The target is the HemN C-terminal domain-containing protein from Devosia.

Target sequence: MGRDAVLEGAQPLDIEQLQLLAQGRSATASPQQLARIEAKGWLETVGGIHLITLTGRTLLERRPFNLG

Starting minibinder: MSSLRILFYKKGDSEIEVEIIRPGDNTYHFFIQVEDKNGKLRNKTVRNKDGSRPISKSFDEILKLAEKAVEEIEKEL

This is the structural model for those sequences.
Amino acid sequence: MGRDAVLEGAQPLDIEQLQLLAQGRSATASPQQLARIEAKGWLETVGGIHLITLTGRTLLERRPFNLG
Amino acid sequence: MSSLRILFYKKGDSEIEVEIIRPGDNTYHFFIQVEDKNGKLRNKTVRNKDGSRPISKSFDEILKLAEKAVEEIEKEL
């Protein structure tokens, strides 16, 4: 399957930020953390706004519950 | 952000999913995800030649840009 590849390097803080974005809320993490998440392809910055990507939403759907 | 449309494409063993979104203003953007035969997902970031992201006030224009991006991705698969 591809479940492990989707979760590669995901940390609880990443999940918390992606959940905020999925709810339409603003990210609260540092610029450095947000850049890390964007480098993974889980969020993109568009017009100065951080938006969860399809891949970020797939991460949220497939994540183990112990990540949050 | 609003998700307005999801488009699906298949090239060989890979699947391509496109999401047309409205980020929160009067513009449109799209995300592209490729899933390979092993289930590995990649977000494909599309950029204009100047490095900016494709954004348009026209839904029809953003759809055309998304389809063009899919065609280019299919050449790489």
């Amino acid at each position: 399957m591809g479940r492990d590849a989707v979760l590669e390097g995901a940390q609880p803080l990443d999940i918390e930020q992606l959940q905020l974005l999925a709810q339409g809320r603003s990210a609260t993490a540092s610029p450095q953390q947000l850049a890390r998440i964007e480098a993974k392809g889980w969020l993109e910055t568009v017009g100065g706004i951080h938006l969860i990507t399809l891949t970020g939403r797939t991460l949220l759907e497939r994540r183990p519950f112990n990540l949050g | 952000m609003s998700s307005l449309r999801i488009l699906f494409y298949k090239k060989g063993d890979s699947e391509i999913e496109v999401e047309i979104i409205r980020p929160g203003d009067n513009t449109y953007h799209f995300f592209i995800q490729v899933e390979d035969k092993n289930g590995k997902l990649r977000n494909k970031t599309v950029r204009n030649k100047d490095g900016s992201r494709p954004i348009s006030k026209s839904f029809d224009e953003i759809l055309k840009l998304a389809e063009k991006a899919v065609e280019e991705i299919e050449k790489e698969l």

All structures and binding outcomes described here were computed by prediction, and none was measured.

Round 1 made the substitutions E35Q/L41K in the starting design, the first incumbent. On the binder's third strand, E35 had grazed target R62, while on the fourth, L41 had rested against the target's helical residues V6 and T58. Versus the incumbent, the variant was predicted to be a far weaker binder, and it was dropped. No reliable bound pose emerged. Putting a charge where leucine had covered nonpolar atoms was a plausible cause, although the two substitutions were not separated.

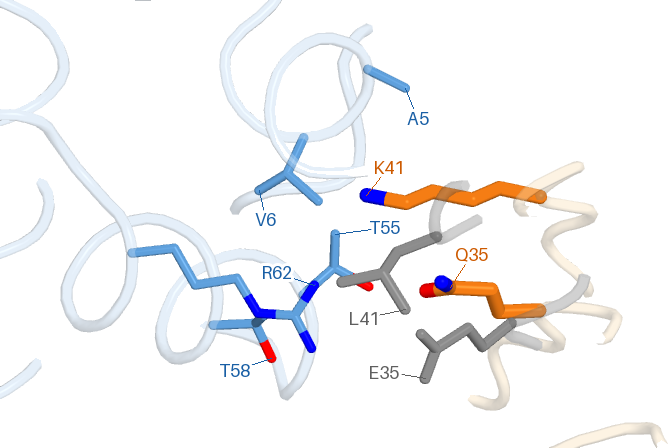
L41K and E35Q laid onto the earlier design's pose near target V6, T58 and R62, with old side chains in gray, new ones in orange and target residues in blue. Each close-up shows one of several predicted models, with close polar atoms joined by dashes; some don't hold up in repeat predictions, and the text doesn't count them.

Round 2 tried I6R/P23I/K40N. Binder P23 had lain against target L51, while I6 had only brushed target L54, and K40 target G2 and A5. The computed verdict was improved binding, and the variant became the incumbent. R6 still brushed L54, N40 kept a faint contact with A5, and I23 lightly touched target V46 and L51. Such marginal contacts did not explain the gain.

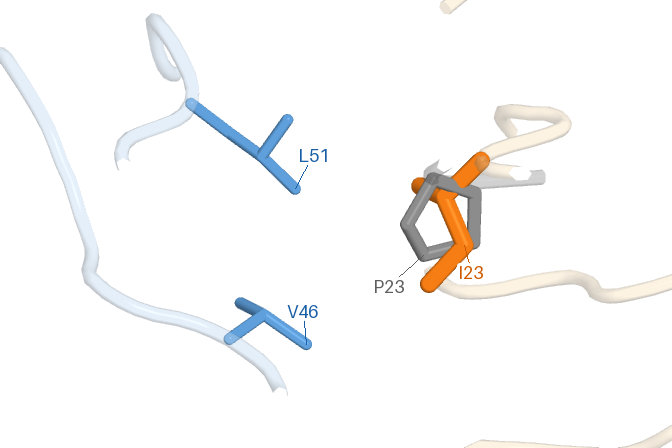
P23I beside target V46 and L51.

Round 3 introduced I23A/L41K. Binder I23 had just reached target V46 and L51, and L41 had covered target V6 and T58. All told, the variant was expected to bind far more weakly, and it was discarded. It could not be placed on the target with confidence. L41K had now appeared in two large losses with different partners, which strengthened the suspicion against lysine there.

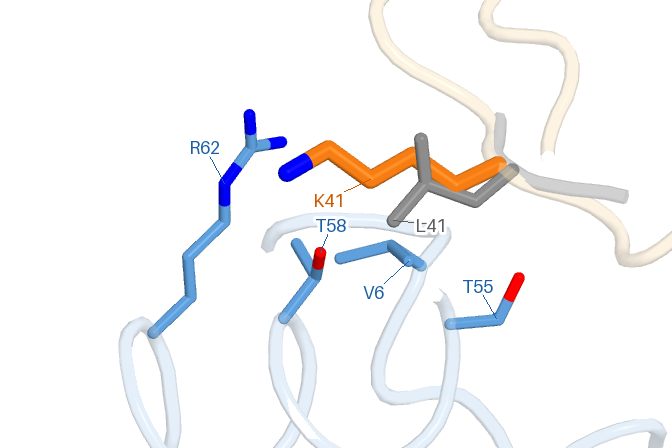
L41K laid onto the earlier design's pose, with target V6, T55, T58 and R62.

Round 4 tested E19Y alone. On the binder's second strand, E19 had leaned on target L54 and formed a salt bridge with target R57. Predicted binding was worse than that of the incumbent, which stayed. Y19 still met L54, but the salt bridge was gone; elsewhere, target T55 gained a backbone hydrogen bond from binder N43 and lost its packing with binder Q33. The aromatic ring probably could not make up for the missing charge pair.

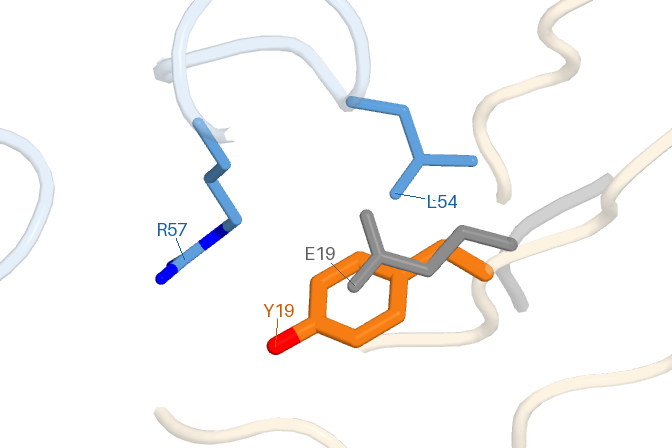
E19Y with target L54 and R57.

Round 5 made N43F on the binder's fourth strand. N43 had sat against the target's loop residues G41 and T53 and hydrogen-bonded to target E44. The variant's modelled grip was looser than before, so it was set aside. F43 lay against target V6, K40 and G41, leaving T53 and E44. Binder H29 picked up a hydrogen bond to E44, while binder Q33 stopped packing against target T55. The likely lesson was that added hydrophobic surface does not necessarily replace a well-placed polar group.

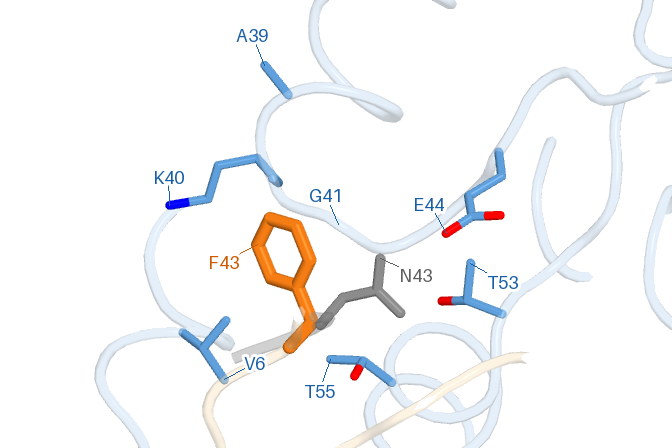
N43F among target V6, K40, G41, E44 and T53.

Round 6 combined R6S/Q33W/G39W. Binder Q33 had nestled against target L54 and T55, hydrogen-bonding to the T55 backbone and the side chains of T55 and T58. Binder R6 and G39 had merely skimmed target L54 and R62, respectively. Against the incumbent, this was computed to be much the weaker binder, and it was not kept. No dependable complex was found. Tryptophan cannot both donate and accept hydrogen bonds as glutamine's amide does, making Q33W a suspect, though bulk at position 39 may also have mattered.

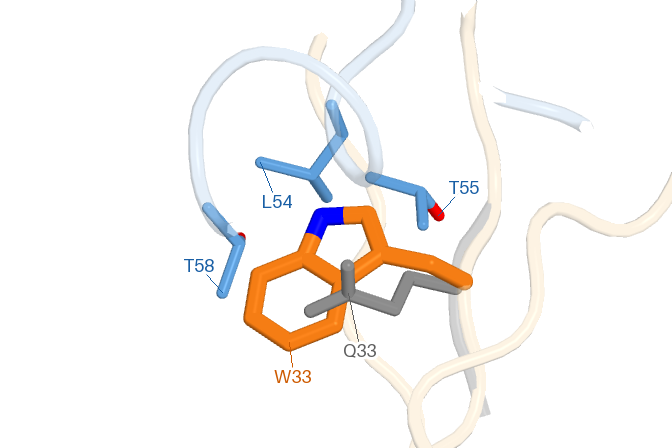
Q33W next to target L54, T55 and T58.

Round 7 tried R6Q/E19K/L41R. Binder R6 had grazed target L54, E19 had engaged target L54 and R57, and L41 had contacted target V6 and T58. The predicted verdict was severe impairment, and the incumbent stood. The variant's placement was uncertain. Lysine may have repelled R57, and arginine may have suited leucine's site poorly, but the blame could not be divided.

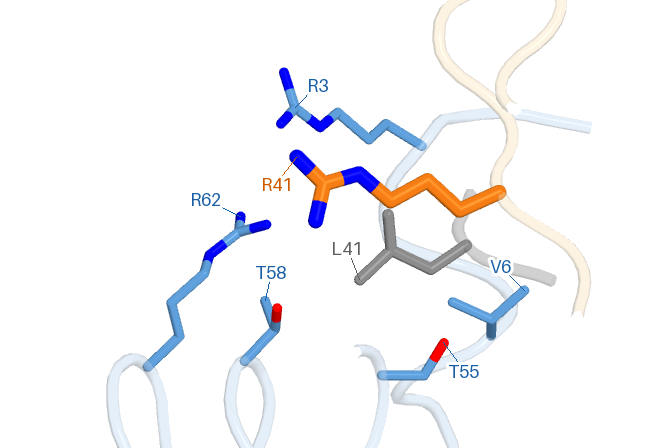
L41R with target R3, V6, T58 and R62.

Round 8 introduced Q33Y/E35W. Binder Q33 had held its hydrogen bonds to target T55 and T58, and in this incumbent E35 had formed a salt bridge with target R62. Overall, the variant was modelled as binding far more weakly and was rejected. It yielded no trustworthy pose. Two bulky aromatics probably fitted badly where the target offered hydroxyl groups and a positive charge.

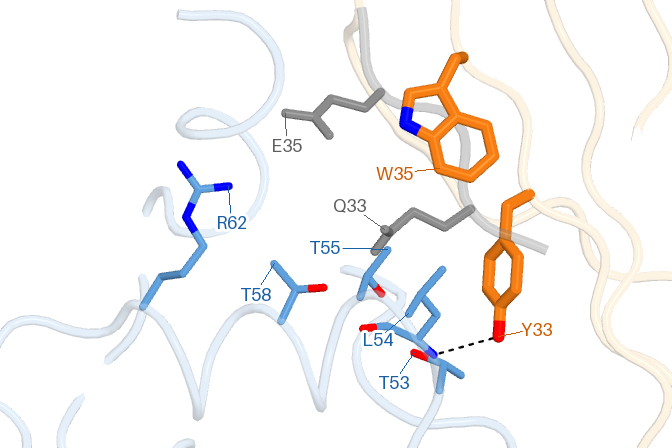
Q33Y and E35W near target L54, T55, T58 and R62.

Round 9 made E17Y/F31Y/E76L. Binder E17 had rested on target L54, and F31 had spread across target E44, L51, I52 and T53; E76, in the binder's helix, had made no lasting target contact. Expected binding fell far below that of the incumbent, which was retained. With no convincing bound structure, the contacts could not show which substitution was responsible.

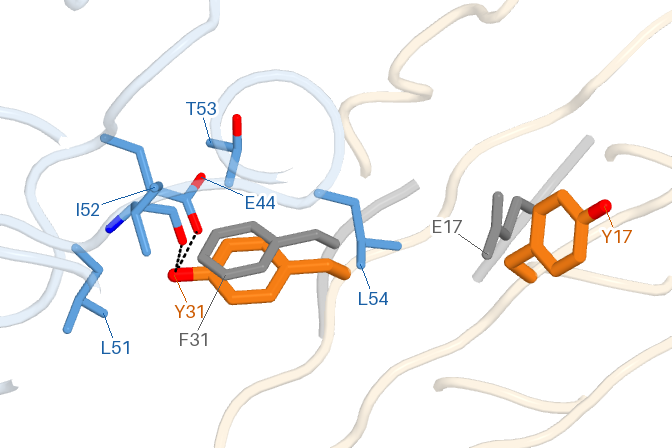
F31Y and E17Y with target E44, L51, I52, T53 and L54.

Round 10 paired F31N/N43H on neighboring binder strands. F31 had covered target E44, L51, I52 and T53, while N43 had met target G41 and T53 and hydrogen-bonded to E44. The predicted grip was tighter than before, and both substitutions were carried forward. N31 kept T53 and formed a hydrogen bond to the backbone of target L54. H43 preserved asparagine's contacts and added a backbone hydrogen bond to target T55. Binder H29 also gained packing and a hydrogen bond with E44, although Q33 lost its packing on T55. Together, the new polar contacts apparently outweighed the lost aromatic surface.

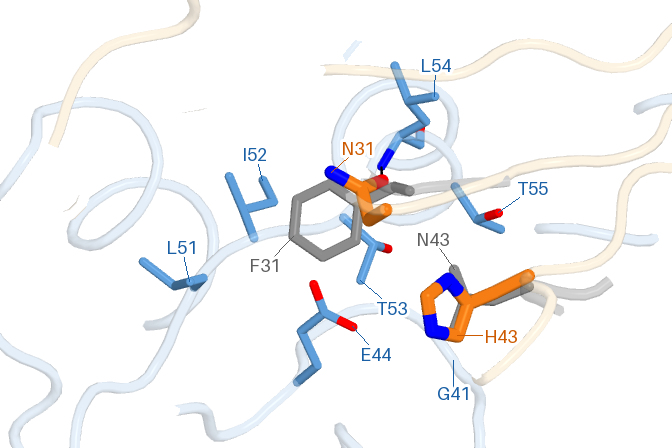
F31N and N43H among target G41, E44, T53, L54 and T55.

Round 11 tested H43S, replacing the binder histidine that had touched target G41 and T53 and bonded to E44 and T55. Versus the incumbent, the variant was predicted to be the weaker binder, so histidine stayed. S43 lay against G41 and hydrogen-bonded to its backbone and to T55, but seemed too short to reach E44 or T53. Phenylalanine had given up the same partners, suggesting that they were what mattered at this position.

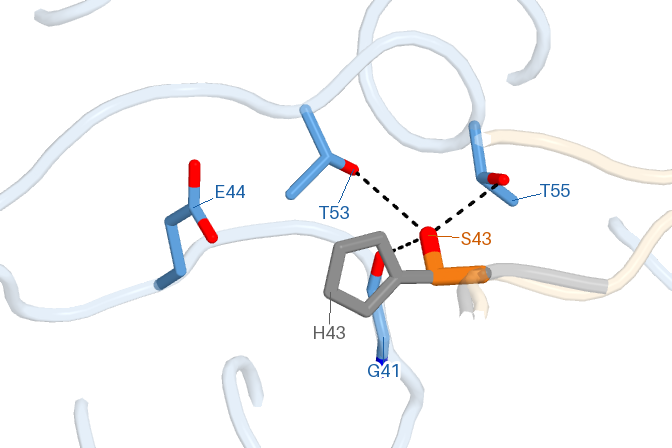
H43S with target G41, E44, T53 and T55.

Round 12 combined N31H/E35A/L41T. Binder N31 had contacted target T53 and the L54 backbone, E35 had now paired with target R3, and L41 had rested on target T58. The computed verdict was a large impairment, and none was kept. H31 lay against T53 and L54 without the backbone hydrogen bond, A35 had no stable contact, and T41 only skimmed target T55, T58 and R62. Binder H29 also lost its packing on target E44. These losses plausibly added up.

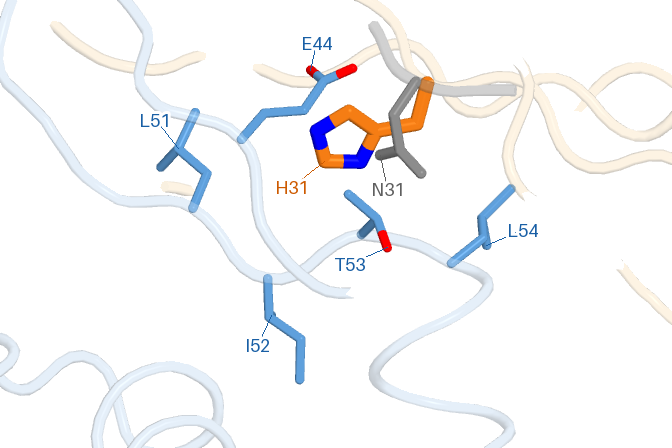
N31H beside target E44, T53 and L54.

Round 13 made M1A at the binder's N-terminus, where methionine had leaned on target L51. All told, the variant was expected to bind more strongly, and it became the incumbent. A1 scarcely reached L51, so the contacts did not account for the improvement. Holding a flexible terminal methionine in place may have cost more than it returned.

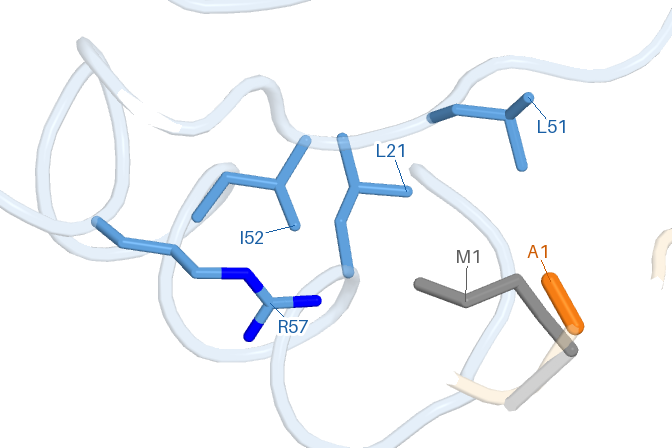
M1A near target L21, L51, I52 and R57.

Round 14 tried E17W/E19Q. Both binder glutamates had lain against target L54, and E19 had paired with target R57. Modelled binding was worse than that of the incumbent, so the glutamates remained. W17 hardly touched L54, while Q19 kept that contact and exchanged the salt bridge for a hydrogen bond. Binder R6 now sat close to R57, suggesting that the acidic residues had helped offset repulsion between the arginines.

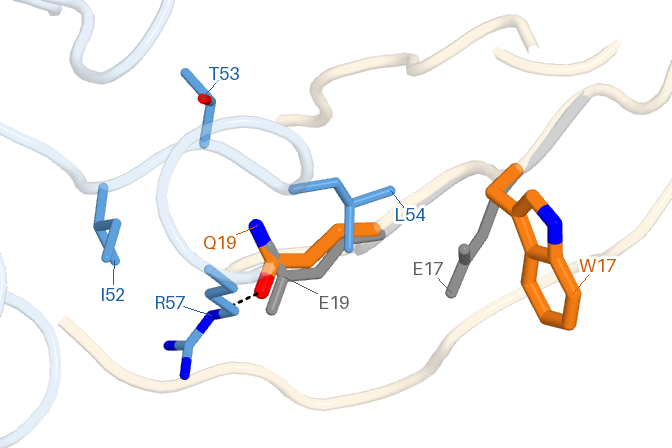
E19Q and E17W with target I52, T53, L54 and R57.

Round 15 introduced A1M/E19I/Q33M. Binder A1 had brushed target L51, E19 had engaged target L54 and R57, and Q33 had met L54 and hydrogen-bonded to target T55 and T58. The computed grip was far looser than before, and the variant was discarded. No bound arrangement was predicted reliably. Isoleucine and methionine presumably could not replace the polar interactions at positions 19 and 33, and A1M also undid an earlier gain.

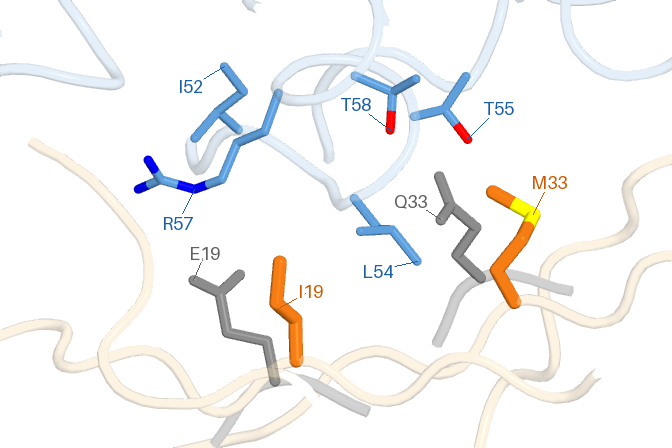
Q33M and E19I near target L54, T55, R57 and T58.

Round 16 made A1S/H29W/L41V. Binder A1 had grazed target L51, H29 had lain against target E44 and V46 with a hydrogen bond to E44, and L41 had touched target T58. Versus the incumbent, the variant was predicted to be the stronger binder, and it was adopted. S1 still grazed L51, W29 gave up the hydrogen bond but spanned E44, V46 and L51, and V41 met target V6 as well as T58. Binder E35 gained a salt bridge and G39 a backbone hydrogen bond to target R62, and N40 settled against target G2. Meanwhile, binder R6 and I55 lost their packing on target L54 and V46, respectively. Broader nonpolar coverage by tryptophan and a closer fit around valine may both have helped, but neither was isolated.

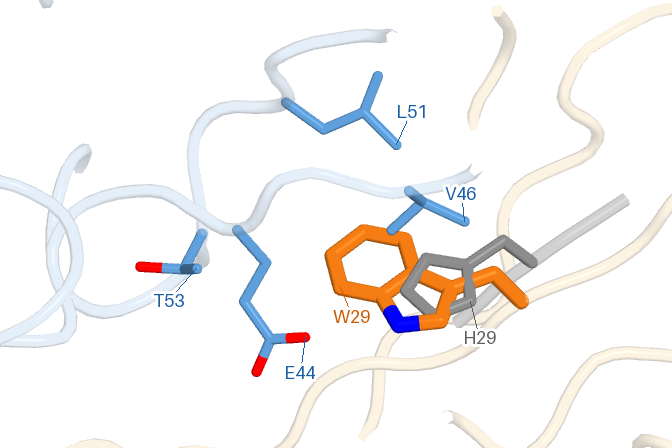
H29W with target E44, V46, L51 and T53.

That variant was the best overall, with a confidently modelled interface and predicted binding far better than at the start. It carried M1S/I6R/P23I/H29W/F31N/K40N/L41V/N43H.

Final sequence: SSSLRRLFYKKGDSEIEVEIIRIGDNTYWFNIQVEDKNGNVRHKTVRNKDGSRPISKSFDEILKLAEKAVEEIEKEL

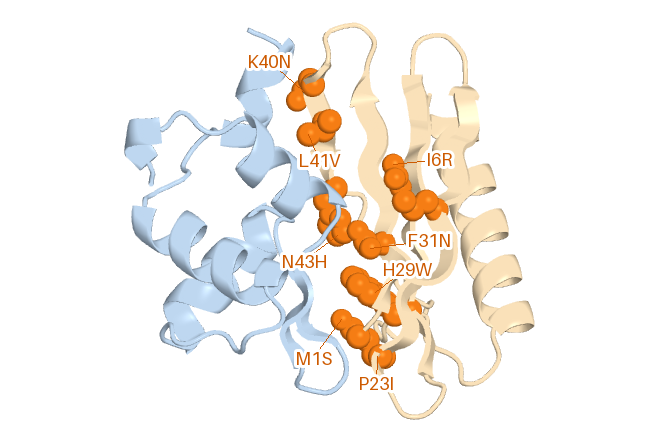
The whole final complex, with the target in pale blue, the binder in pale orange and side chains that differ from the start as orange spheres.

For this target, the predictions favored a polar center flanked by nonpolar contacts. At the center, binder positions 31 and 33 suited amides, with asparagine bonding to the target's L54 backbone and glutamine to target T55 and T58. Position 43 called for a hydrogen-bonding side chain, such as histidine, that reached target E44 and T53. On the flanks, the best model placed binder I23 and W29 over target V46 and L51, and an aliphatic residue at 41 against target V6 and T58. Complementary charges completed the interface, with binder E35 facing target R62 and the unchanged binder R53 facing target E38 and E44. Glutamate was also favored at 19, beside target L54, although its salt bridge to R57 was not evident in the final model.

The predictions disfavored phenylalanine or serine at binder position 43, tyrosine at 19 and methionine at 1. Less certainly, because the substitutions came in groups, they also argued against charged or polar residues at 41, aromatics or methionine at 33, and removal of the glutamates at 17 and 35.